The target is a cyclophilin TM1367-like domain-containing protein from Chloroflexota.

Target sequence: MGETKVRFTIDQVTLEGDMNSTELAQHVLKLLPINSNIQTWGDELYFPITSCGETTDISVETVNKGDIAYWPPGNSVCLFWGPTPISEEGEIRPASPVTVIGKVEGDATMLSNVKNGKSITVDLIRDY

Starting binder: MERRFRITRRTIDGTREVELPFSLPEENALRLLRSVGIYDVDVDSDEEYLDGSGRYVYRITEVR

Folding the sequences together gives this model.
């Protein structure tokens, strides 16, 4: 079975992501297409989505470059391409535990030039 | 719109201070603080809270 793919578009920057099988990833997929606005926080961007219910997904305290995650306090999807303001050396640490819901394909540092406040769209890309 | 709060984290010596993302509703802000080992928060006080690691001090401030 193929992976479920999405496309993130912020201005002229586009990135594809592979969404995993977590309950939170499935919730996000049901909301597509999403139109929202980003905020940045170090080498992370995040945007709010429609509230998620309770899930049994596992949370983590640190993530990897390119991870797509869900952050419950802000009801937001996050994309990481490097350290956050609270990261220690060699780690990427969200403000509080997140659930990894997918991974960006290719070079996530393409996001380093996006600006706080820009609009973002998230669209489903079907596998054939 | 319900009450909303901003959270800051600083080192004990105060040399590094960071504002965490968003202003959050009270319940969500308290959930964040619990995730770093801070319980029994009084959102109406000016208290600061030492986190579970013992290395950071958190403050919660109402927005408007």
């Amino acid at each position: 079975m193929g992976e479920t793919k999405v496309r993130f578009t912020i201005d002229q920057v586009t990135l594809e992501g592979d969404m995993n099988s977590t309950e939170l990833a499935q919730h996000v997929l049901k909301l597509l297409p999403i139109n929202s606005n980003i905020q940045t926080w170090g080498d992370e961007l995040y945007f709010p989505i429609t509230s998620c219910g309770e899930t049994t997904d596992i949370s983590v305290e640190t993530v990897n470059k390119g991870d797509i995650a869900y952050w419950p306090p802000g009801n937001s999807v996050c994309l990481f391409w490097g350290p956050t303001p609270i990261s220690e050396e060699g780690e990427i640490r969200p403000a509080s535990p997140v659930t990894v819901i997918g991974k960006v394909e290719g070079d996530a540092t393409m996001l380093s030039n996006v600006k706080n406040g820009k609009s973002i769209t998230v669209d489903l890309i079907r596998d054939y | 719109m319900e009450r909303r709060f901003r959270i800051t984290r600083r080192t004990i010596d105060g040399t590094r201070e960071v504002e965490l993302p968003f202003s959050l509703p009270e319940e969500n802000a308290l959930r964040l603080l619990r995730s770093v080992g801070i319980y029994d928060v009084d959102v109406d006080s000016d208290e600061e809270y030492l986190d579970g690691s013992g290395r950071y001090v958190y403050r919660i401030t109402e927005v408007r």

All structures and binding outcomes here are computed predictions, not experimental measurements.

## Variant 1

Problem: The binder's strand residue Arg9 touches target Ile86, while its loop residues Pro21 and Phe22 cover a patch including target Trp41, Tyr46 and Trp71. What happens to binding with R9L+P21V+F22K?

Solution: Predicted binding drops sharply, and no reliable pose emerges. Lysine's charge may suit the aromatic patch poorly, and valine lacks proline's rigidity. The starting design remains the current lead.

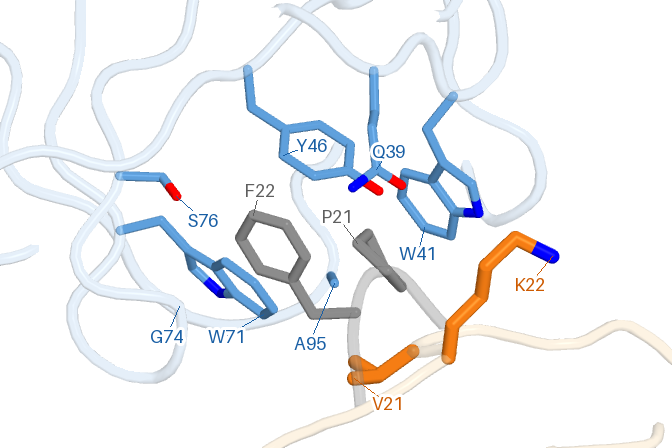
F22K and P21V are overlaid on the earlier pose near target Trp41, Tyr46 and Trp71, with old side chains gray, new ones orange and target residues blue. The close-ups each come from a single predicted structure, whose polar contacts are dashed; some don't hold up in repeat predictions, and the text doesn't count them.

## Variant 2

Problem: Binder loop residue Leu24 touches target Pro73, and binder helix residue Leu32 touches target Trp71 and Pro73. True or false: L24K+L32W binds about as well as the current lead?

Solution: False; it is predicted to bind far worse and cannot be placed confidently. Added charge or bulk may disrupt this nonpolar contact.

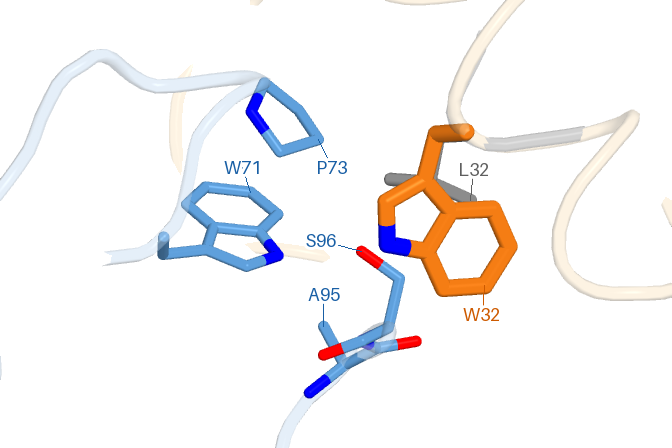
L32W is overlaid on the earlier pose beside target Trp71 and Pro73.

## Variant 3

Problem: In the binder, strand residue Glu19 hydrogen-bonds through its backbone to target Trp41, Leu24 meets target Pro73, and loop residue Arg55 has no steady partner. Would E19Y+L24T+R55N tighten or loosen the grip?

Solution: Tighten it, by prediction, making this the current lead. Binder Tyr19 keeps the backbone bond, while Thr24 touches target Gly74 and forms backbone hydrogen bonds with target Pro73 and Asn75. These may anchor the loop, offsetting packing lost elsewhere.

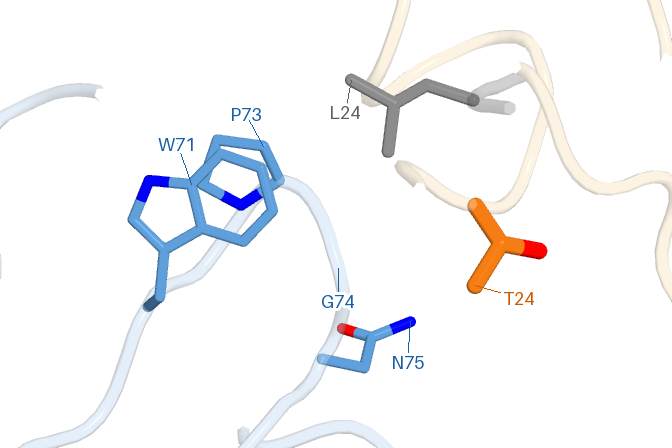
L24T is shown with target Pro73, Gly74 and Asn75.

## Variant 4

Problem: Near binder Thr24 and its new bonds, the binder's helix residue Asn28 hydrogen-bonds to target Pro72 and Asn75. Would T24L+N28D strengthen the grip?

Solution: No, the modelled grip weakens greatly. Both new residues touch target Pro73, but the hydrogen bonds disappear. Aspartate's side chain cannot donate one to a backbone carbonyl, which may contribute.

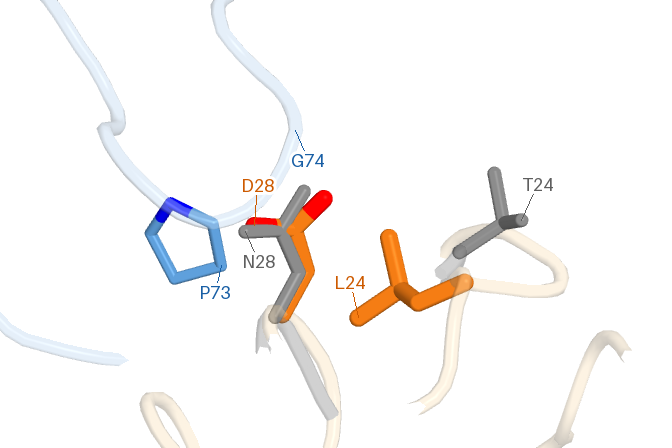
T24L and N28D appear by target Pro73 and Gly74, with the old binder overlaid on the new pose.

## Variant 5

Problem: Binder Phe22 now touches target Gln39 and makes a backbone bond to target Tyr46; binder Thr24 still bonds to target Pro73 and Asn75. Tighter or looser binding after F22M+T24L?

Solution: Tighter in the prediction, so this becomes the current lead. Binder Met22 keeps the backbone bond and nestles against target Tyr46, Trp71 and Gly74. Binder Leu24 touches target Pro73, and binder Arg16 gains a salt bridge to target Glu88. Flexible methionine may fit the aromatic patch better, and the threonine's bonds appear dispensable.

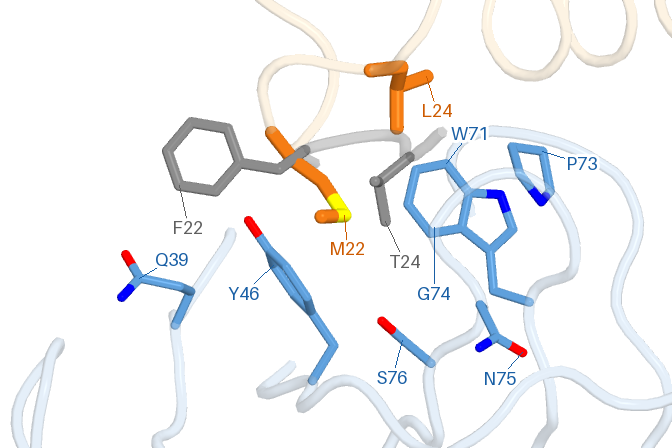
F22M and T24L are shown with target Tyr46, Trp71, Pro73 and Gly74.

## Variant 6

Problem: Binder loop residue Arg16 pairs with target Glu88, Tyr19 bonds to target Trp41, and Leu32 touches target Trp71, Pro73 and Ser96. What does R16D+Y19D+L32F do to binding?

Solution: Computed binding falls steeply. Binder Asp19 keeps the backbone bond and Phe32 additionally reaches target Ala95, but binder Asp16 loses the salt bridge. Charge repulsion or crowding by the ring could be responsible.

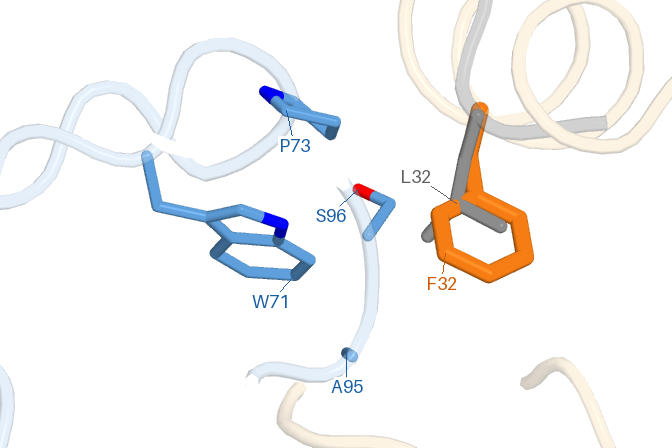
L32F is shown with target Trp71, Pro73, Ala95 and Ser96.

## Variant 7

Problem: On the binder, Arg9 touches target Ile86, loop residue Leu20 touches target Trp41 and Ala95, and helix residue Arg31 grazes target Pro72. True or false: R9L+L20R+R31F leaves binding about equal?

Solution: False; predicted binding is far worse. Yet all three gain contacts, including a salt bridge from binder Arg20 to target Glu44. Binder Pro21 loses target Tyr46 and Ala95, both touched by the arginine, suggesting that it displaces useful packing.

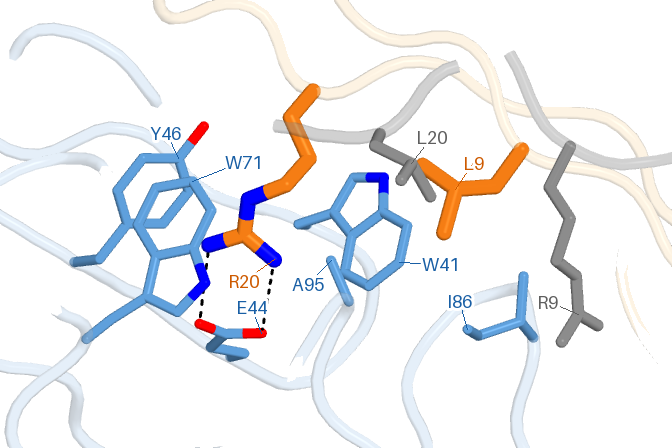
L20R and R9L are shown with target Trp41, Glu44, Tyr46 and Ile86.

## Variant 8

Problem: R16I+L24E+L32G replaces the binder's partner for target Glu88 and both leucines on target Pro73. Would the grip tighten or loosen?

Solution: Loosen greatly, by prediction, leaving the pose uncertain. Glycine removes a packing side chain and may destabilize the helix, while glutamate brings charge to a nonpolar contact.

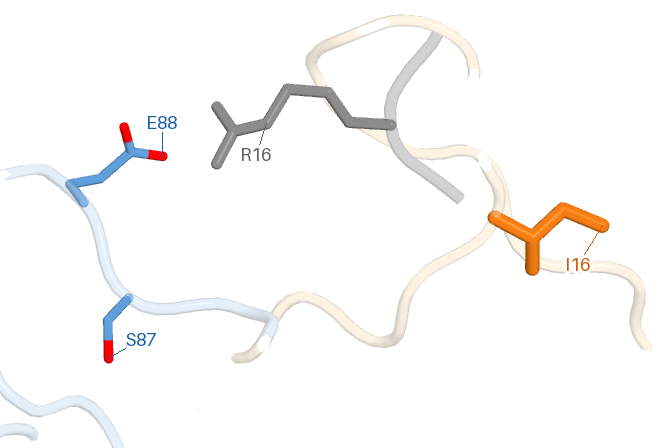
R16I is overlaid on the earlier pose near target Ser87 and Glu88.

## Variant 9

Problem: Binder Arg16 pairs with target Glu88, Tyr19 bonds to target Trp41, and Arg31 skims target Pro72. Would R16K+Y19E+R31L strengthen binding?

Solution: Yes, predicted binding strengthens, and this becomes the current lead. Binder Lys16 gives up the salt bridge and only brushes target Pro85, while binder Glu19 keeps the backbone bond. Binder Leu31 rests on target Pro72 and Pro73, and binder Val18 gains target Trp41 and Ile86. Added nonpolar packing plausibly outweighs the lost charge pair.

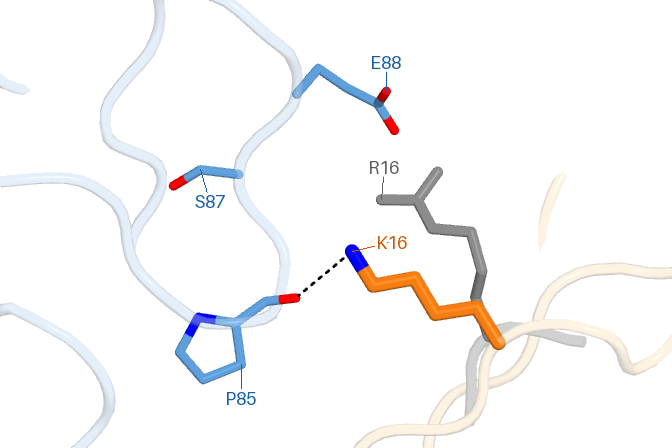
R16K is shown with target Pro85, Ser87 and Glu88.

## Variant 10

Problem: Binder loop residues Ser23 and Pro25 make no lasting target contact. Tighter or looser after S23E+P25T?

Solution: Neither, really, in the prediction, probably because the replacements also stay off the target. The current lead stands.

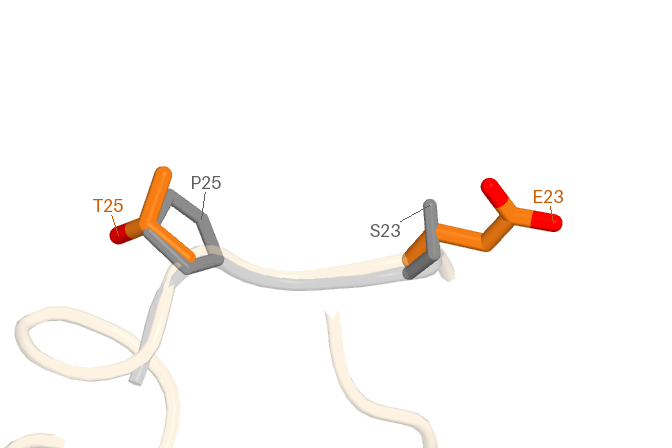
S23E and P25T are shown with no target residue close enough to draw.

## Variant 11

Problem: Binder Lys16 brushes target Pro85, Leu20 touches target Trp41 and Ala95, and Leu31 covers target Pro72 and Pro73. How does binding respond to K16T+L20M+L31I?

Solution: Predicted binding decreases. Binder Met20 adds target Ile86, but binder Thr16 loses contact and Ile31 only grazes target Pro73. Isoleucine, branching nearer the backbone, may cover the prolines less well.

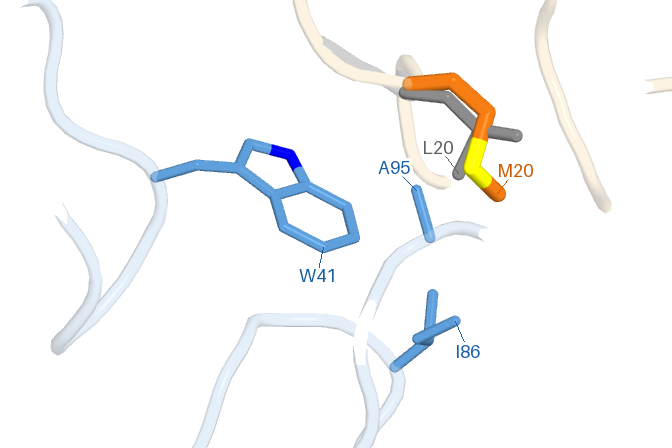
L20M is shown with target Trp41, Ile86 and Ala95.

## Variant 12

Problem: The binder's Ser23 and strand residue Thr61 lack steady target partners. True or false: S23E+T61R binds about as well as the current lead?

Solution: True, as computed, and the current lead is kept. Neither new charge engages the target, which likely explains the tie.

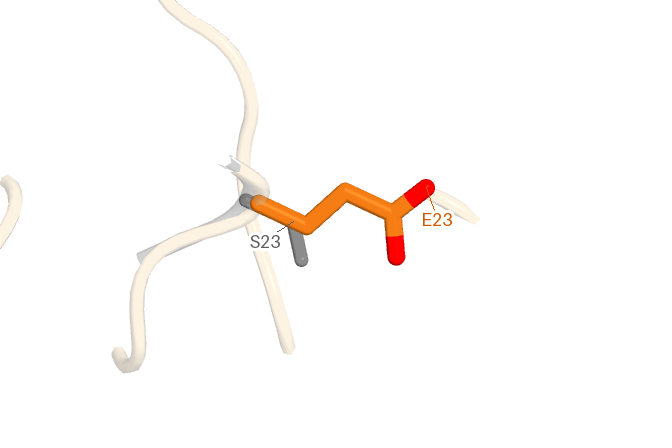
S23E is shown without any nearby target residue.

## Variant 13

Problem: Binder Glu19 bonds to target Trp41, and binder Leu32 sits against target Trp71, Pro73 and Ser96. Would E19D+L32M tighten or loosen the grip?

Solution: Loosen it, by prediction. Binder Asp19 retains the backbone bond, but Met32 loses target Ser96. Poorer packing, or aspartate's low preference for strands, could be the cause.

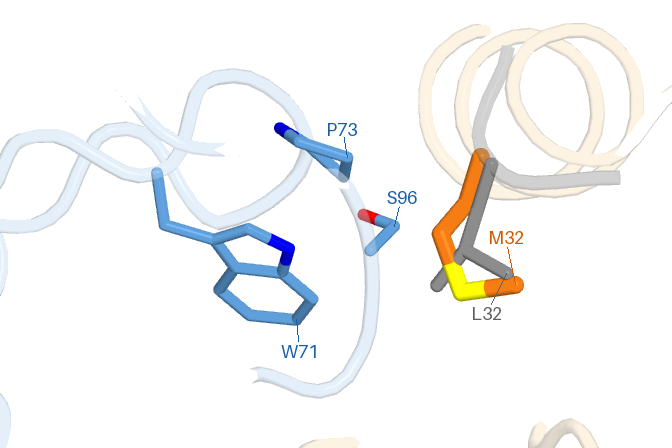
L32M is shown with target Trp71, Pro73 and Ser96.

## Variant 14

Problem: Binder Pro21 lies against target Trp41, Tyr46, Trp71 and Ala95, and binder Asn28 bonds to the backbone of target Pro73. Would P21Y+N28T strengthen the grip?

Solution: No, the predicted grip is far weaker, with no dependable pose. Tyrosine may overfill the proline's niche, and threonine may not reach the target backbone.

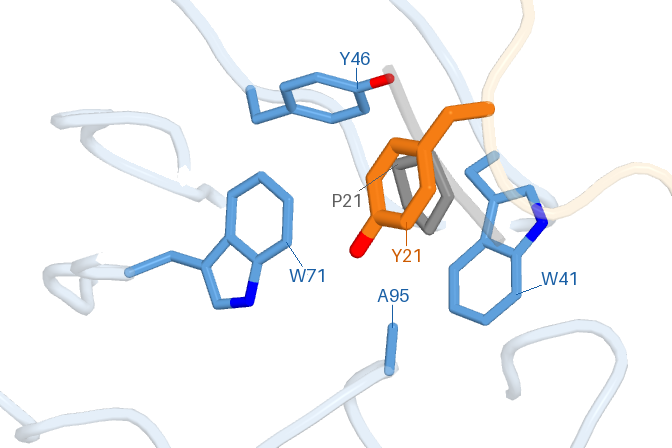
P21Y is shown with target Trp41, Tyr46, Trp71 and Ala95.

## Variant 15

Problem: Binder Leu24 and Asn28 hold target Pro73, while binder loop residue Tyr56 hydrogen-bonds to target Glu88. Tighter or looser after L24A+N28P+Y56N?

Solution: Looser, as modelled. Binder Ala24 and Asn56 lose contact, and Pro28 scarcely reaches target Pro73. Lost packing and hydrogen bonds probably share the blame.

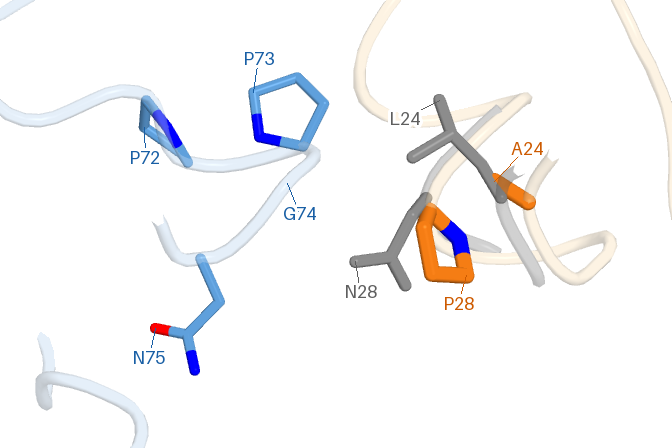
N28P and L24A are shown with target Pro72, Pro73, Gly74 and Asn75.

## Variant 16

Problem: Binder Met22 touches target Tyr46, Trp71 and Gly74, while binder Asn28 and Leu31 meet the target's Pro72 and Pro73 pair. What happens with M22T+N28H+L31A?

Solution: Expected binding decreases. Binder His28 preserves the bond to target Pro73, but binder Thr22 loses target Gly74, despite a backbone bond to target Tyr46, and binder Ala31 disengages. The shorter side chains likely cover too little surface.

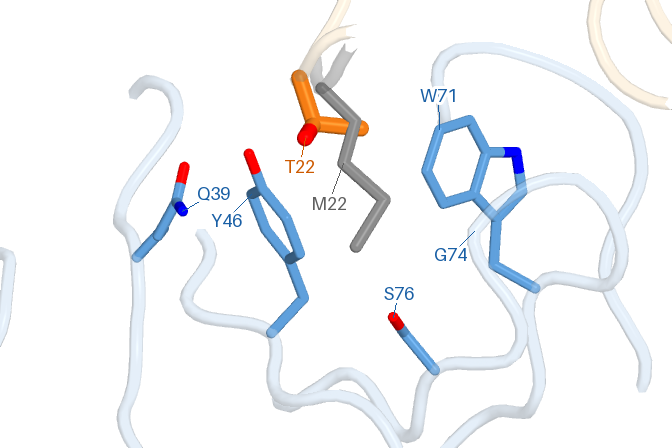
M22T is shown with target Tyr46, Trp71 and Gly74.

## Variant 17

Problem: Binder Lys16 grazes target Pro85, and binder Leu20 and Leu32 lean on target Trp41 and Trp71, respectively. True or false: K16E+L20F+L32Y roughly matches the current lead?

Solution: False; computed binding is far worse, and the placement is unreliable. The rings may be too bulky, or the glutamate may repel target Glu88.

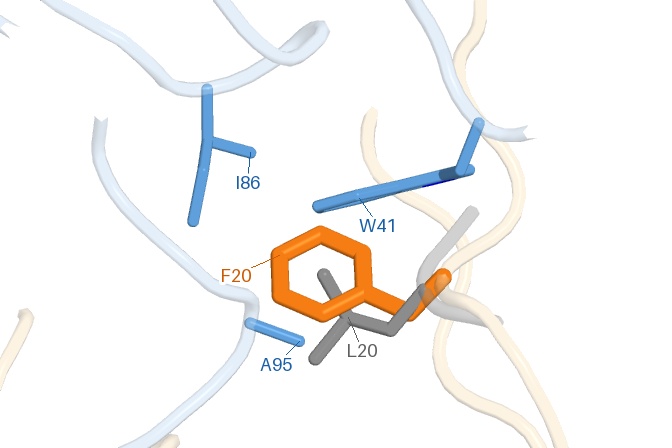
L20F is shown with target Trp41, Ile86 and Ala95.

## Variant 18

Problem: Binder loop residues Ile12 and Ser23 have no stable target contacts. Would I12L+S23E tighten or loosen the grip?

Solution: Neither, likely. Predicted binding is about level, presumably because both positions stay outside the interface, and the current lead is retained.

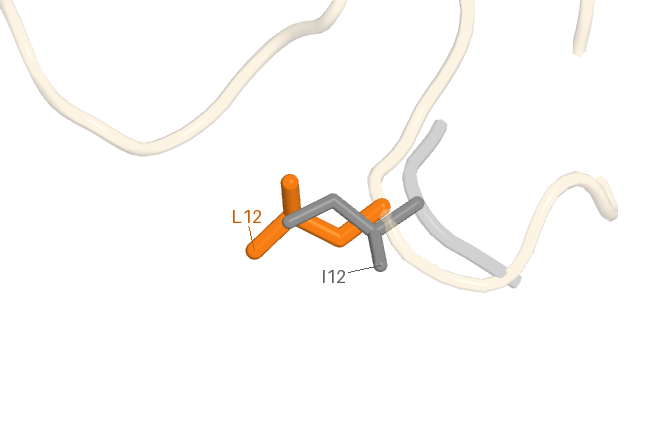
I12L is shown with no target residue in range.

## What the predictions favor

Variant 9 is the best design, predicted to bind far better than the start, with a confidently modelled interface. Its net substitutions are R16K+F22M+R31L+R55N.

Final binder: MERRFRITRRTIDGTKEVELPMSLPEENALLLLRSVGIYDVDVDSDEEYLDGSGNYVYRITEVR

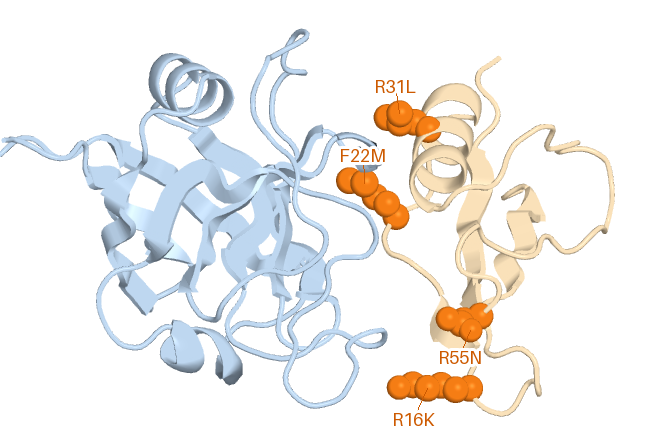
The final complex shows the target in pale blue, the binder in pale orange and side chains changed from the start as orange spheres.

Substitutions always came in groups, so individual preferences are inferences. The predictions favor medium-sized nonpolar side chains, binder Leu20, Pro21 and Met22, on the target's Trp41, Tyr46 and Trp71 patch. They also favor binder leucines 24, 31 and 32 around target Pro73, with a hydrogen-bond donor such as Asn28 facing its backbone.

At the edge, binder Arg9 and Val18 cover target Ile86, and binder Tyr56 bonds to target Glu88. Binder position 19 bonds through its backbone and accepts glutamate or tyrosine, though both aspartate variants fare worse. Binder positions 12, 23, 25 and 61 appear tolerant.

In the binder, the predictions discourage aromatic rings at 20, 21 and 32, charges at 20, 22, 24 and 28, and trimming the side chains that pack. A snug nonpolar fit seems to matter more than an extra salt bridge.